# Mutations in an antibody Fv modelled against a Parcubacteria NlpC/P60 protein

The target was an NlpC/P60 domain-containing protein from the Parcubacteria group, possibly a single domain of it. The site was an acidic loop with its flanking strands, bordered by lysine and aromatic side chains. All structures and binding outcomes below were computed, and none was measured.

Target sequence: MNKNKKIKKILGVAESFIGKPYKYGAYLGNQNNYKEFDCSSLIQSIYEKIGVNLPGSSVLQATKGREVKNIKNLKPGDLIFFEGTKGHYWHKKFKGKKIYIGHVALYVGDGKIIDAEEDRGDVNKLELKSLIARKFYNIVLIKRIL

Starting Fv: VH: DVQLQESGPSLVKPSQTLSLTCSVTGDSITTKAWSWIRKFPGNRLEYMGYVRRRGETFYNPSLKSRISITRDTSKNQYYLDLNSVTTEDTATYYCANTGFRYWGQGTLVTVSA VL: DIVLTQSPATLSVTPGNSVSLSCRASQSVENFLHWYQQKSHESPRLLIKYITQSLSGIPSRFSGSGSGTDFTLSINSVETEDFGMYFCQQSLLTPRTFGGGTKLEIK

Modelled complex:
Amino acid sequence: MNKNKKIKKILGVAESFIGKPYKYGAYLGNQNNYKEFDCSSLIQSIYEKIGVNLPGSSVLQATKGREVKNIKNLKPGDLIFFEGTKGHYWHKKFKGKKIYIGHVALYVGDGKIIDAEEDRGDVNKLELKSLIARKFYNIVLIKRIL
Amino acid sequence: DVQLQESGPSLVKPSQTLSLTCSVTGDSITTKAWSWIRKFPGNRLEYMGYVRRRGETFYNPSLKSRISITRDTSKNQYYLDLNSVTTEDTATYYCANTGFRYWGQGTLVTVSA
Amino acid sequence: DIVLTQSPATLSVTPGNSVSLSCRASQSVENFLHWYQQKSHESPRLLIKYITQSLSGIPSRFSGSGSGTDFTLSINSVETEDFGMYFCQQSLLTPRTFGGGTKLEIK
Repeated sequence: MNKNKKIKKILGVAESFIGKPYKYGAYLGNQNNYKEFDCSSLIQSIYEKIGVNLPGSSVLQATKGREVKNIKNLKPGDLIFFEGTKGHYWHKKFKGKKIYIGHVALYVGDGKIIDAEEDRGDVNKLELKSLIARKFYNIVLIKRIL
Repeated sequence: DVQLQESGPSLVKPSQTLSLTCSVTGDSITTKAWSWIRKFPGNRLEYMGYVRRRGETFYNPSLKSRISITRDTSKNQYYLDLNSVTTEDTATYYCANTGFRYWGQGTLVTVSA
Repeated sequence: DIVLTQSPATLSVTPGNSVSLSCRASQSVENFLHWYQQKSHESPRLLIKYITQSLSGIPSRFSGSGSGTDFTLSINSVETEDFGMYFCQQSLLTPRTFGGGTKLEIK
């Protein structure tokens, strides 16, 4: 399956999960019949559908793929990582920089994202600008897996 | 299934602190965010604030520094404290998850001298 | 804050007739508009989320429509159990806000 078909597939899978409830610590979706998600298990479940096995935490997901340095270069399928306000997510791959990653979202094009989001309580699509207007959502990293 | 139940006093005097407990069963409060909502006489609903699974809080600016939402994860409970109440704080108080799928049955709190 | 204006404030209807309840937002809420029913002495009950999505167990006579700033809850062939208060609520921006409500009562 070529790259464009893979991207179309992950967008379609992400859309099919809209409305599913949020639960922190939710397992990989195929093990709970895709009934519920947290931010990282949503991403993991989407990418699993195209044969890509991402780690179970947003911090580890942030170590995969290549960095997209400018928000203007976002493309469908990119992962957007947001700073957390609690916890400690030191990882050697961040070269000593202290990174608190608290959330991950899938960019789906046209300025929109799909995420499983704690404050809302479910999976849904919204404008990226609407998410970053909220109290807990500063972008710290963008990654492209494909 | 998740169930929520409010408890606390039904009468509070002006200038005192209104304190309520929400007891949650059927899920751990560390897996979701949890909120307080109140309904005034005249049927106006106000979203008061919430606490996230890691303890961070958001409070409606209309309540400013009067509101505090805290938790005890060992009891699977979360709490509302509303300071310096006036008769305008008379309302039915509800606890709910932030998706508002699950609500407590509500408790009427009257603020009166 | 996003203001939600519900109209009418009170709607009198004979059981068997159909009604529409309006909710207007002061700015776009995208699809983050939800409808609740509250009967006397009960807690609010989520009927419809994200404009059109009925919860499990909600009678099919309830449906939602609209977009952006203008939303409608429709009740086809009102039953006596449907009387009570109806609220819209937006979840796009904080603080989340509710409309002032529409009271559905027997004519």

Numbering runs sequentially along each chain. Antibody residues are labelled heavy-chain or light-chain, and unlabelled residues belong to the target. Each design was compared with its parent, the best design up to that point.

(1) Heavy-chain T31F, R52H and R54L were made together. Heavy-chain Thr31 had rested against Lys23 and shared a backbone hydrogen bond with Tyr24, while heavy-chain Arg54 had bonded to the Lys86 backbone. Heavy-chain Arg52 had formed salt bridges with Glu118 and Asp119, lain against Phe136 and hydrogen-bonded to Tyr137. The design ranked far worse and could not be placed reliably on the target. Losing a positive charge beside the acidic loop was a plausible cause, although no mutation was isolated.

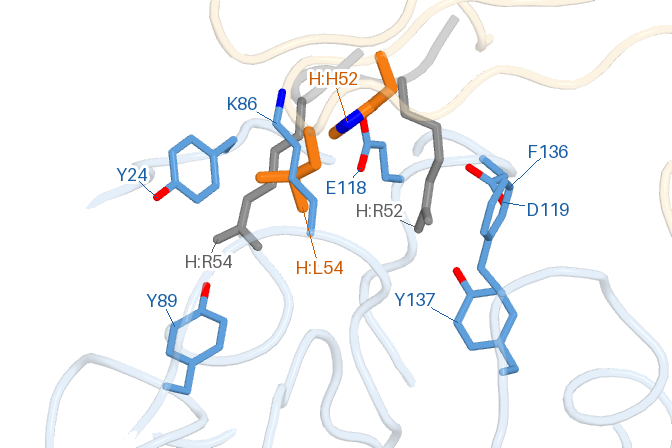
Heavy-chain R52H and R54L overlaid on the parent's pose, with old side chains in gray, new ones in orange, and target residues including Lys86, Glu118 and Asp119 in blue. Throughout, dashed lines are the polar contacts of just the one model drawn; only those that persist from model to model count as bonds in the text.

(2) Heavy-chain T30F, T31L and R52G replaced, respectively, a threonine that grazed Tyr24, the threonine against Lys23, and the arginine paired with Glu118 and Asp119. Computed binding went down sharply. No dependable pose emerged. Glycine could supply neither the charge nor the reach of arginine, though the bulkier replacements for the threonines may also have contributed.

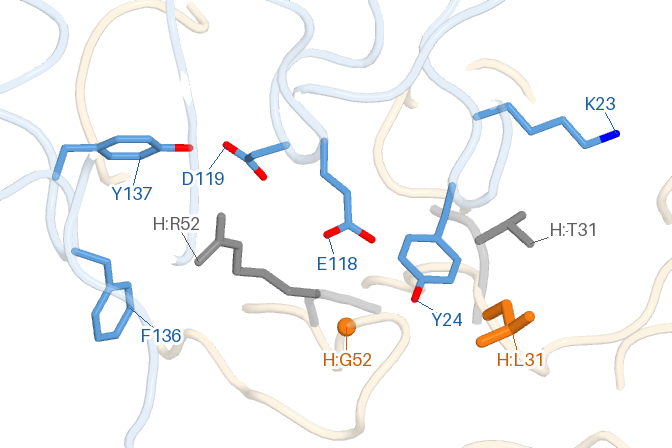
Heavy-chain R52G and T31L, shown with Lys23, Tyr24, Glu118 and Asp119.

(3) Heavy-chain T31S and R52Y, at the same contacts with Lys23 and the acidic loop, were combined with light-chain L92A, which shortened a leucine lying against Ser130. This was a much poorer predicted binder, and its placement was uncertain. The likeliest reason was that tyrosine, although large and able to hydrogen-bond, could not replace the salt bridges.

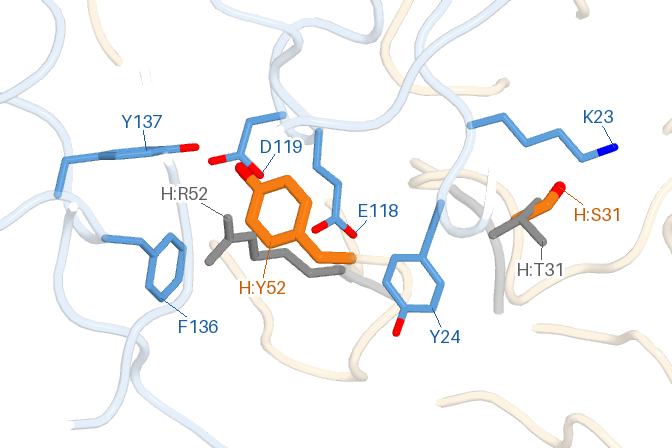
Heavy-chain R52Y and T31S overlaid on the parent's pose, near Lys23, Glu118, Asp119 and Phe136.

(4) Heavy-chain R54T removed the arginine that contacted Lys86, and light-chain Y50S removed a ring that had packed against and hydrogen-bonded to Asp122 and Asn124. The design ranked level with the parent, which was kept. The threonine only brushed Lys86, while the serine still bonded to Asn124. Neither large side chain appeared essential in this setting.

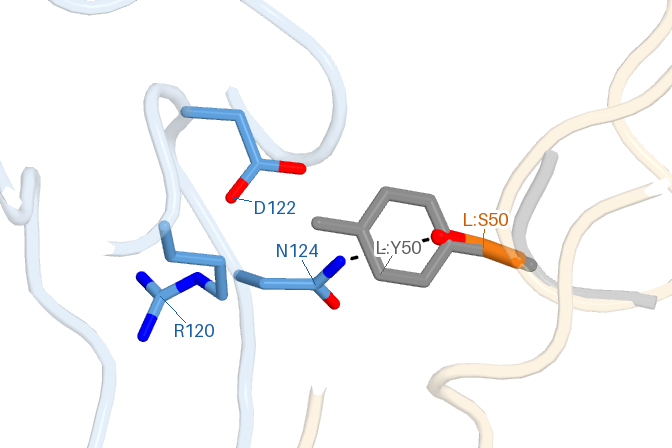
Light-chain Y50S beside Arg120, Asp122 and Asn124.

(5) Heavy-chain Y50K replaced a tyrosine that had packed against and hydrogen-bonded to Asp119, and heavy-chain E56Y replaced a glutamate that had bonded to Thr85 and touched Phe136. The pair came out far behind in the prediction, leaving no trustworthy pose to interpret. Extra positive charge near the acidic loop was apparently not enough to offset the changes in shape, but either mutation could have been responsible.

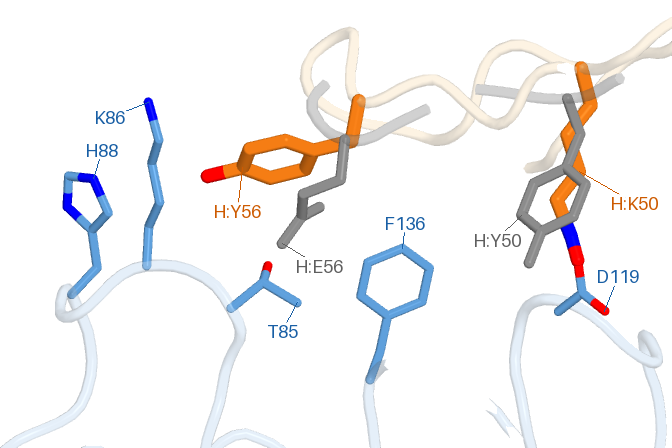
Heavy-chain Y50K and E56Y with Thr85, Asp119 and Phe136.

(6) Heavy-chain T98I was paired with light-chain E30D. The threonine had hydrogen-bonded to the backbone of Glu118 and Asp119, and the glutamate to Ser130 and the Glu127 backbone. Computed binding was essentially unchanged, and neither mutation was adopted. Those bonds disappeared, as did the packing of heavy-chain Ala33 against Glu118, while the aspartate stayed near the like charge of Glu127. The contacts did not explain why these losses were tolerated.

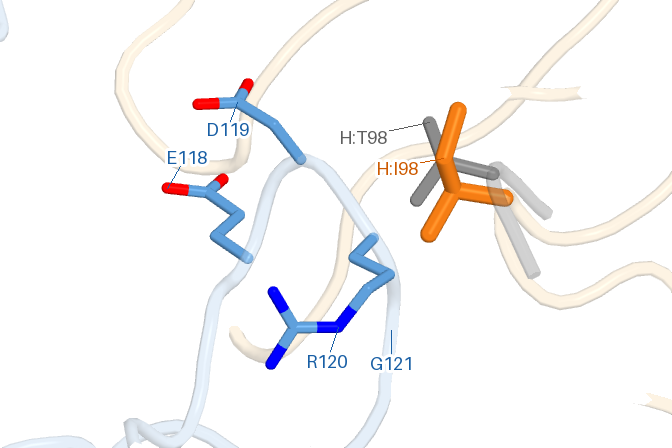
Heavy-chain T98I alongside Glu118, Asp119, Arg120 and Gly121.

(7) Heavy-chain R52F, R53Y and R54K altered a run of arginines in CDR-H2. The outer ones had engaged the acidic loop and Lys86, and the middle one had bonded to Tyr22, leaned on Tyr24 and formed a salt bridge with Glu118. Together the mutations were expected to hurt badly, and the complex had no reliable geometry. Every design lacking heavy-chain Arg52 had fared similarly, suggesting a shared cause.

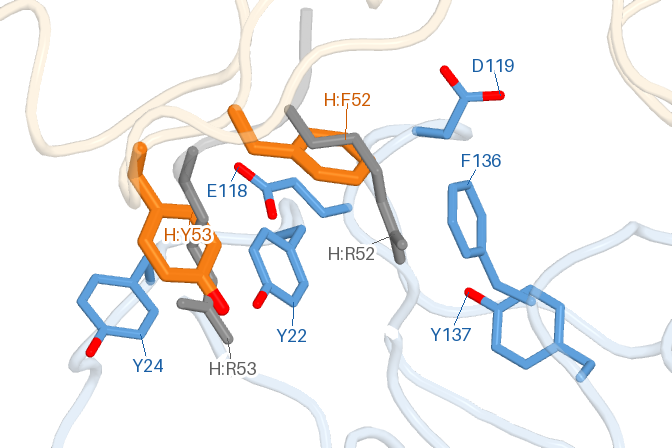
Heavy-chain R53Y and R52F with Tyr22, Tyr24, Glu118 and Asp119.

(8) Heavy-chain T30R and T31S changed the threonines beside Tyr24 and Lys23, and light-chain S54L changed a serine with no consistent target contact. The prediction scarcely moved, so the parent stood. The new arginine only grazed Tyr24, and heavy-chain Ser31 kept both the Lys23 packing and the Tyr24 bond, although heavy-chain Arg54 lost its bond to Lys86. Serine probably sufficed because a bond between backbones does not require threonine's methyl group.

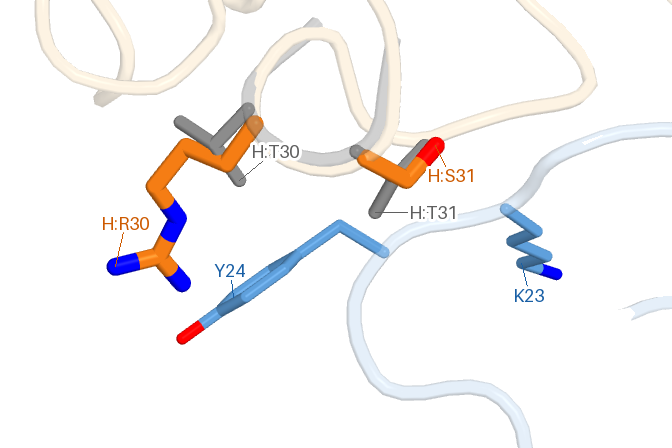
Heavy-chain T31S and T30R next to Lys23 and Tyr24.

(9) Light-chain L92A alone trimmed the leucine that lay against Ser130. The design ranked better and became the parent. Alanine made no lasting contact, but light-chain Glu30 was no longer close to the charge of Glu127, heavy-chain Lys32 gained a salt bridge with Glu36, and heavy-chain Asp27 packed against Lys23. Against this, that aspartate approached the like-charged Glu36, and hydrogen bonds to Thr85 and Lys86 were lost. The benefit therefore seemed indirect. With design 8, this result also pointed to heavy-chain R52Y as the damaging mutation in design 3.

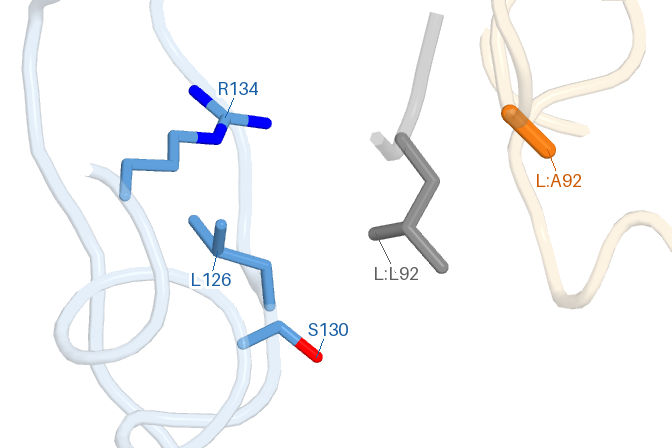
Light-chain L92A with Leu126, Ser130 and Arg134.

(10) Heavy-chain R53H was combined with light-chain N31K and the reversion A92L. The arginine had touched Tyr24 and paired with Glu118, the asparagine had skimmed Asn124 and Lys125, and the alanine had lacked a stable partner. The design came out ahead in the prediction, and all three mutations were carried forward. Histidine retained the packing and hydrogen-bonded to Glu118 in place of the salt bridge, lysine bonded to Asn124, and leucine regained Ser130 while its backbone bonded to Arg134. Elsewhere, heavy-chain Arg52 gained a bond to Tyr137, and heavy-chain Lys32 replaced heavy-chain Asp27 against Lys23. The added hydrogen bonds may have driven the gain, but no single mutation could be credited.

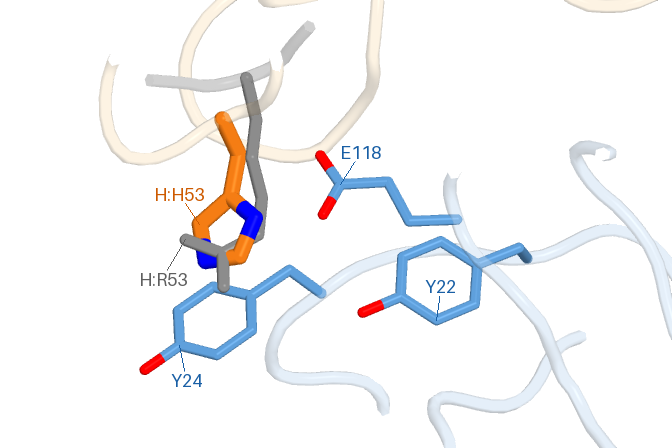
Heavy-chain R53H among Tyr22, Tyr24 and Glu118.

(11) Heavy-chain G99Q added a side chain where glycine had hardly reached Arg120, and light-chain R96K replaced an arginine bonded to the Asp119 backbone. Computed binding went up, making this the new parent. Glutamine lay against Gly121 and hydrogen-bonded to Asp122, where light-chain Tyr50 lost its packing. Lysine preserved the backbone bond, and heavy-chain Arg52 gained a salt bridge with Glu117. Filling unused space with a polar side chain was a likely benefit, though the two mutations were not separated.

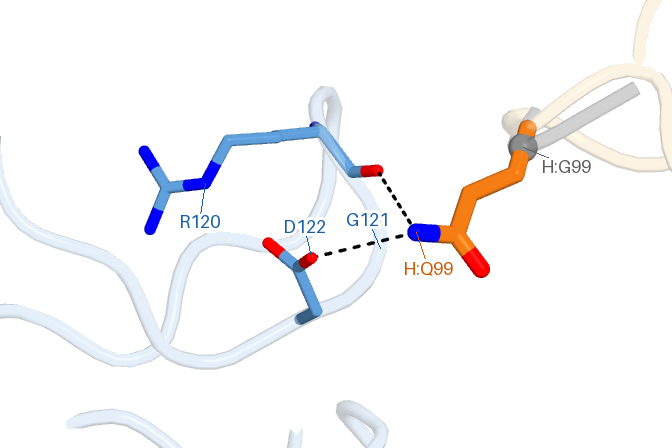
Heavy-chain G99Q beside Arg120, Gly121 and Asp122.

(12) Light-chain E30P, Y50S and L93Q were introduced together. The glutamate had packed against Leu126 and Glu127 and bonded to Ser130 and the Glu127 backbone, the tyrosine had bonded to Asp122, and the leucine had brushed Ser130, Ala133 and Arg134. The design ranked far worse. None of the new residues held a contact, and heavy-chain Tyr50 and Arg52 lost their bonds to Asp119, although new salt bridges formed with the acidic loop. Since light-chain Y50S and E30D had each been tolerated in earlier combinations, the cause may have been the rigid proline or the simultaneous loss of several contacts.

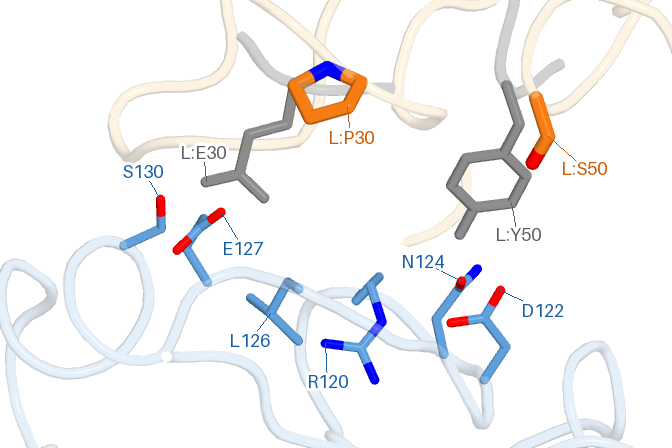
Light-chain E30P and Y50S with Asp122, Leu126, Glu127 and Ser130.

(13) Heavy-chain K32R exchanged the lysine resting against Lys23. It was an equivalent predicted binder and was not retained. Arginine added a bond to the Tyr22 backbone and a salt bridge with Glu36, but sat near the positive charge of Lys23, and heavy-chain Thr98 lost its bond to Asp119. The gains and costs plausibly cancelled.

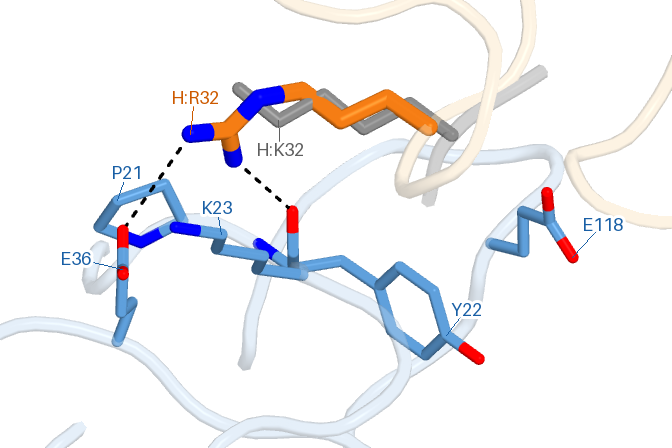
Heavy-chain K32R near Tyr22, Lys23 and Glu36.

(14) Light-chain F32L, L92V and L93G shrank a phenylalanine lying against Arg120 and Leu126, a leucine against Ser130, and a leucine loosely touching Ser130, Ala133 and Arg134. Computed binding dropped steeply. Light-chain Leu32 reached Arg120 but not Leu126, valine made only glancing contact, glycine held none, and heavy-chain Gln99 lost its bond to Asp122. Reduced packing across this patch was the probable cause.

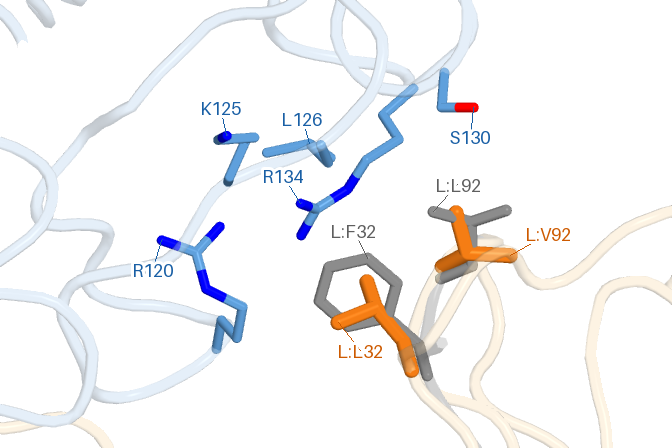
Light-chain F32L and L92V with Arg120, Leu126, Ser130 and Arg134.

Design 11 was the best overall and ranked far better than the start, with a confidently modelled interface. It carried heavy-chain R53H and G99Q and light-chain N31K and R96K.

Final Fv: VH: DVQLQESGPSLVKPSQTLSLTCSVTGDSITTKAWSWIRKFPGNRLEYMGYVRHRGETFYNPSLKSRISITRDTSKNQYYLDLNSVTTEDTATYYCANTQFRYWGQGTLVTVSA VL: DIVLTQSPATLSVTPGNSVSLSCRASQSVEKFLHWYQQKSHESPRLLIKYITQSLSGIPSRFSGSGSGTDFTLSINSVETEDFGMYFCQQSLLTPKTFGGGTKLEIK

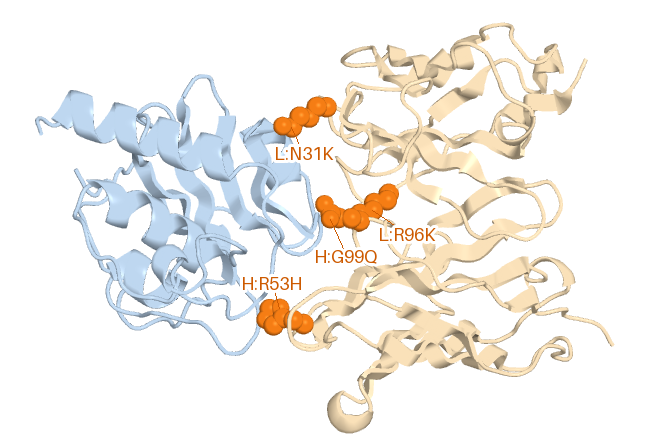
The final complex, with the target in pale blue, the antibody in pale orange, and side chains that differ from the start as orange spheres.

The predictions favored a binder centred on Glu117, Glu118 and Asp119. Arginine at heavy-chain 52 supplied the complementary charge, supported by tyrosine at heavy-chain 50, histidine or arginine at heavy-chain 53, and a basic hydrogen-bond donor at light-chain 96. The best combination also placed long polar side chains at heavy-chain 99 and light-chain 31 to reach Asp122 and Asn124, an aromatic ring at light-chain 32 across Arg120 and Leu126, and a small residue at heavy-chain 31 beside Lys23. Heavy-chain 54 and 98 appeared more tolerant, and light-chain 92 accepted alanine or leucine. The changes disfavored in the predictions, each seen only in combination, were replacing heavy-chain Arg52, altering heavy-chain Tyr50 and Glu56 together, and stripping several light-chain contacts at once.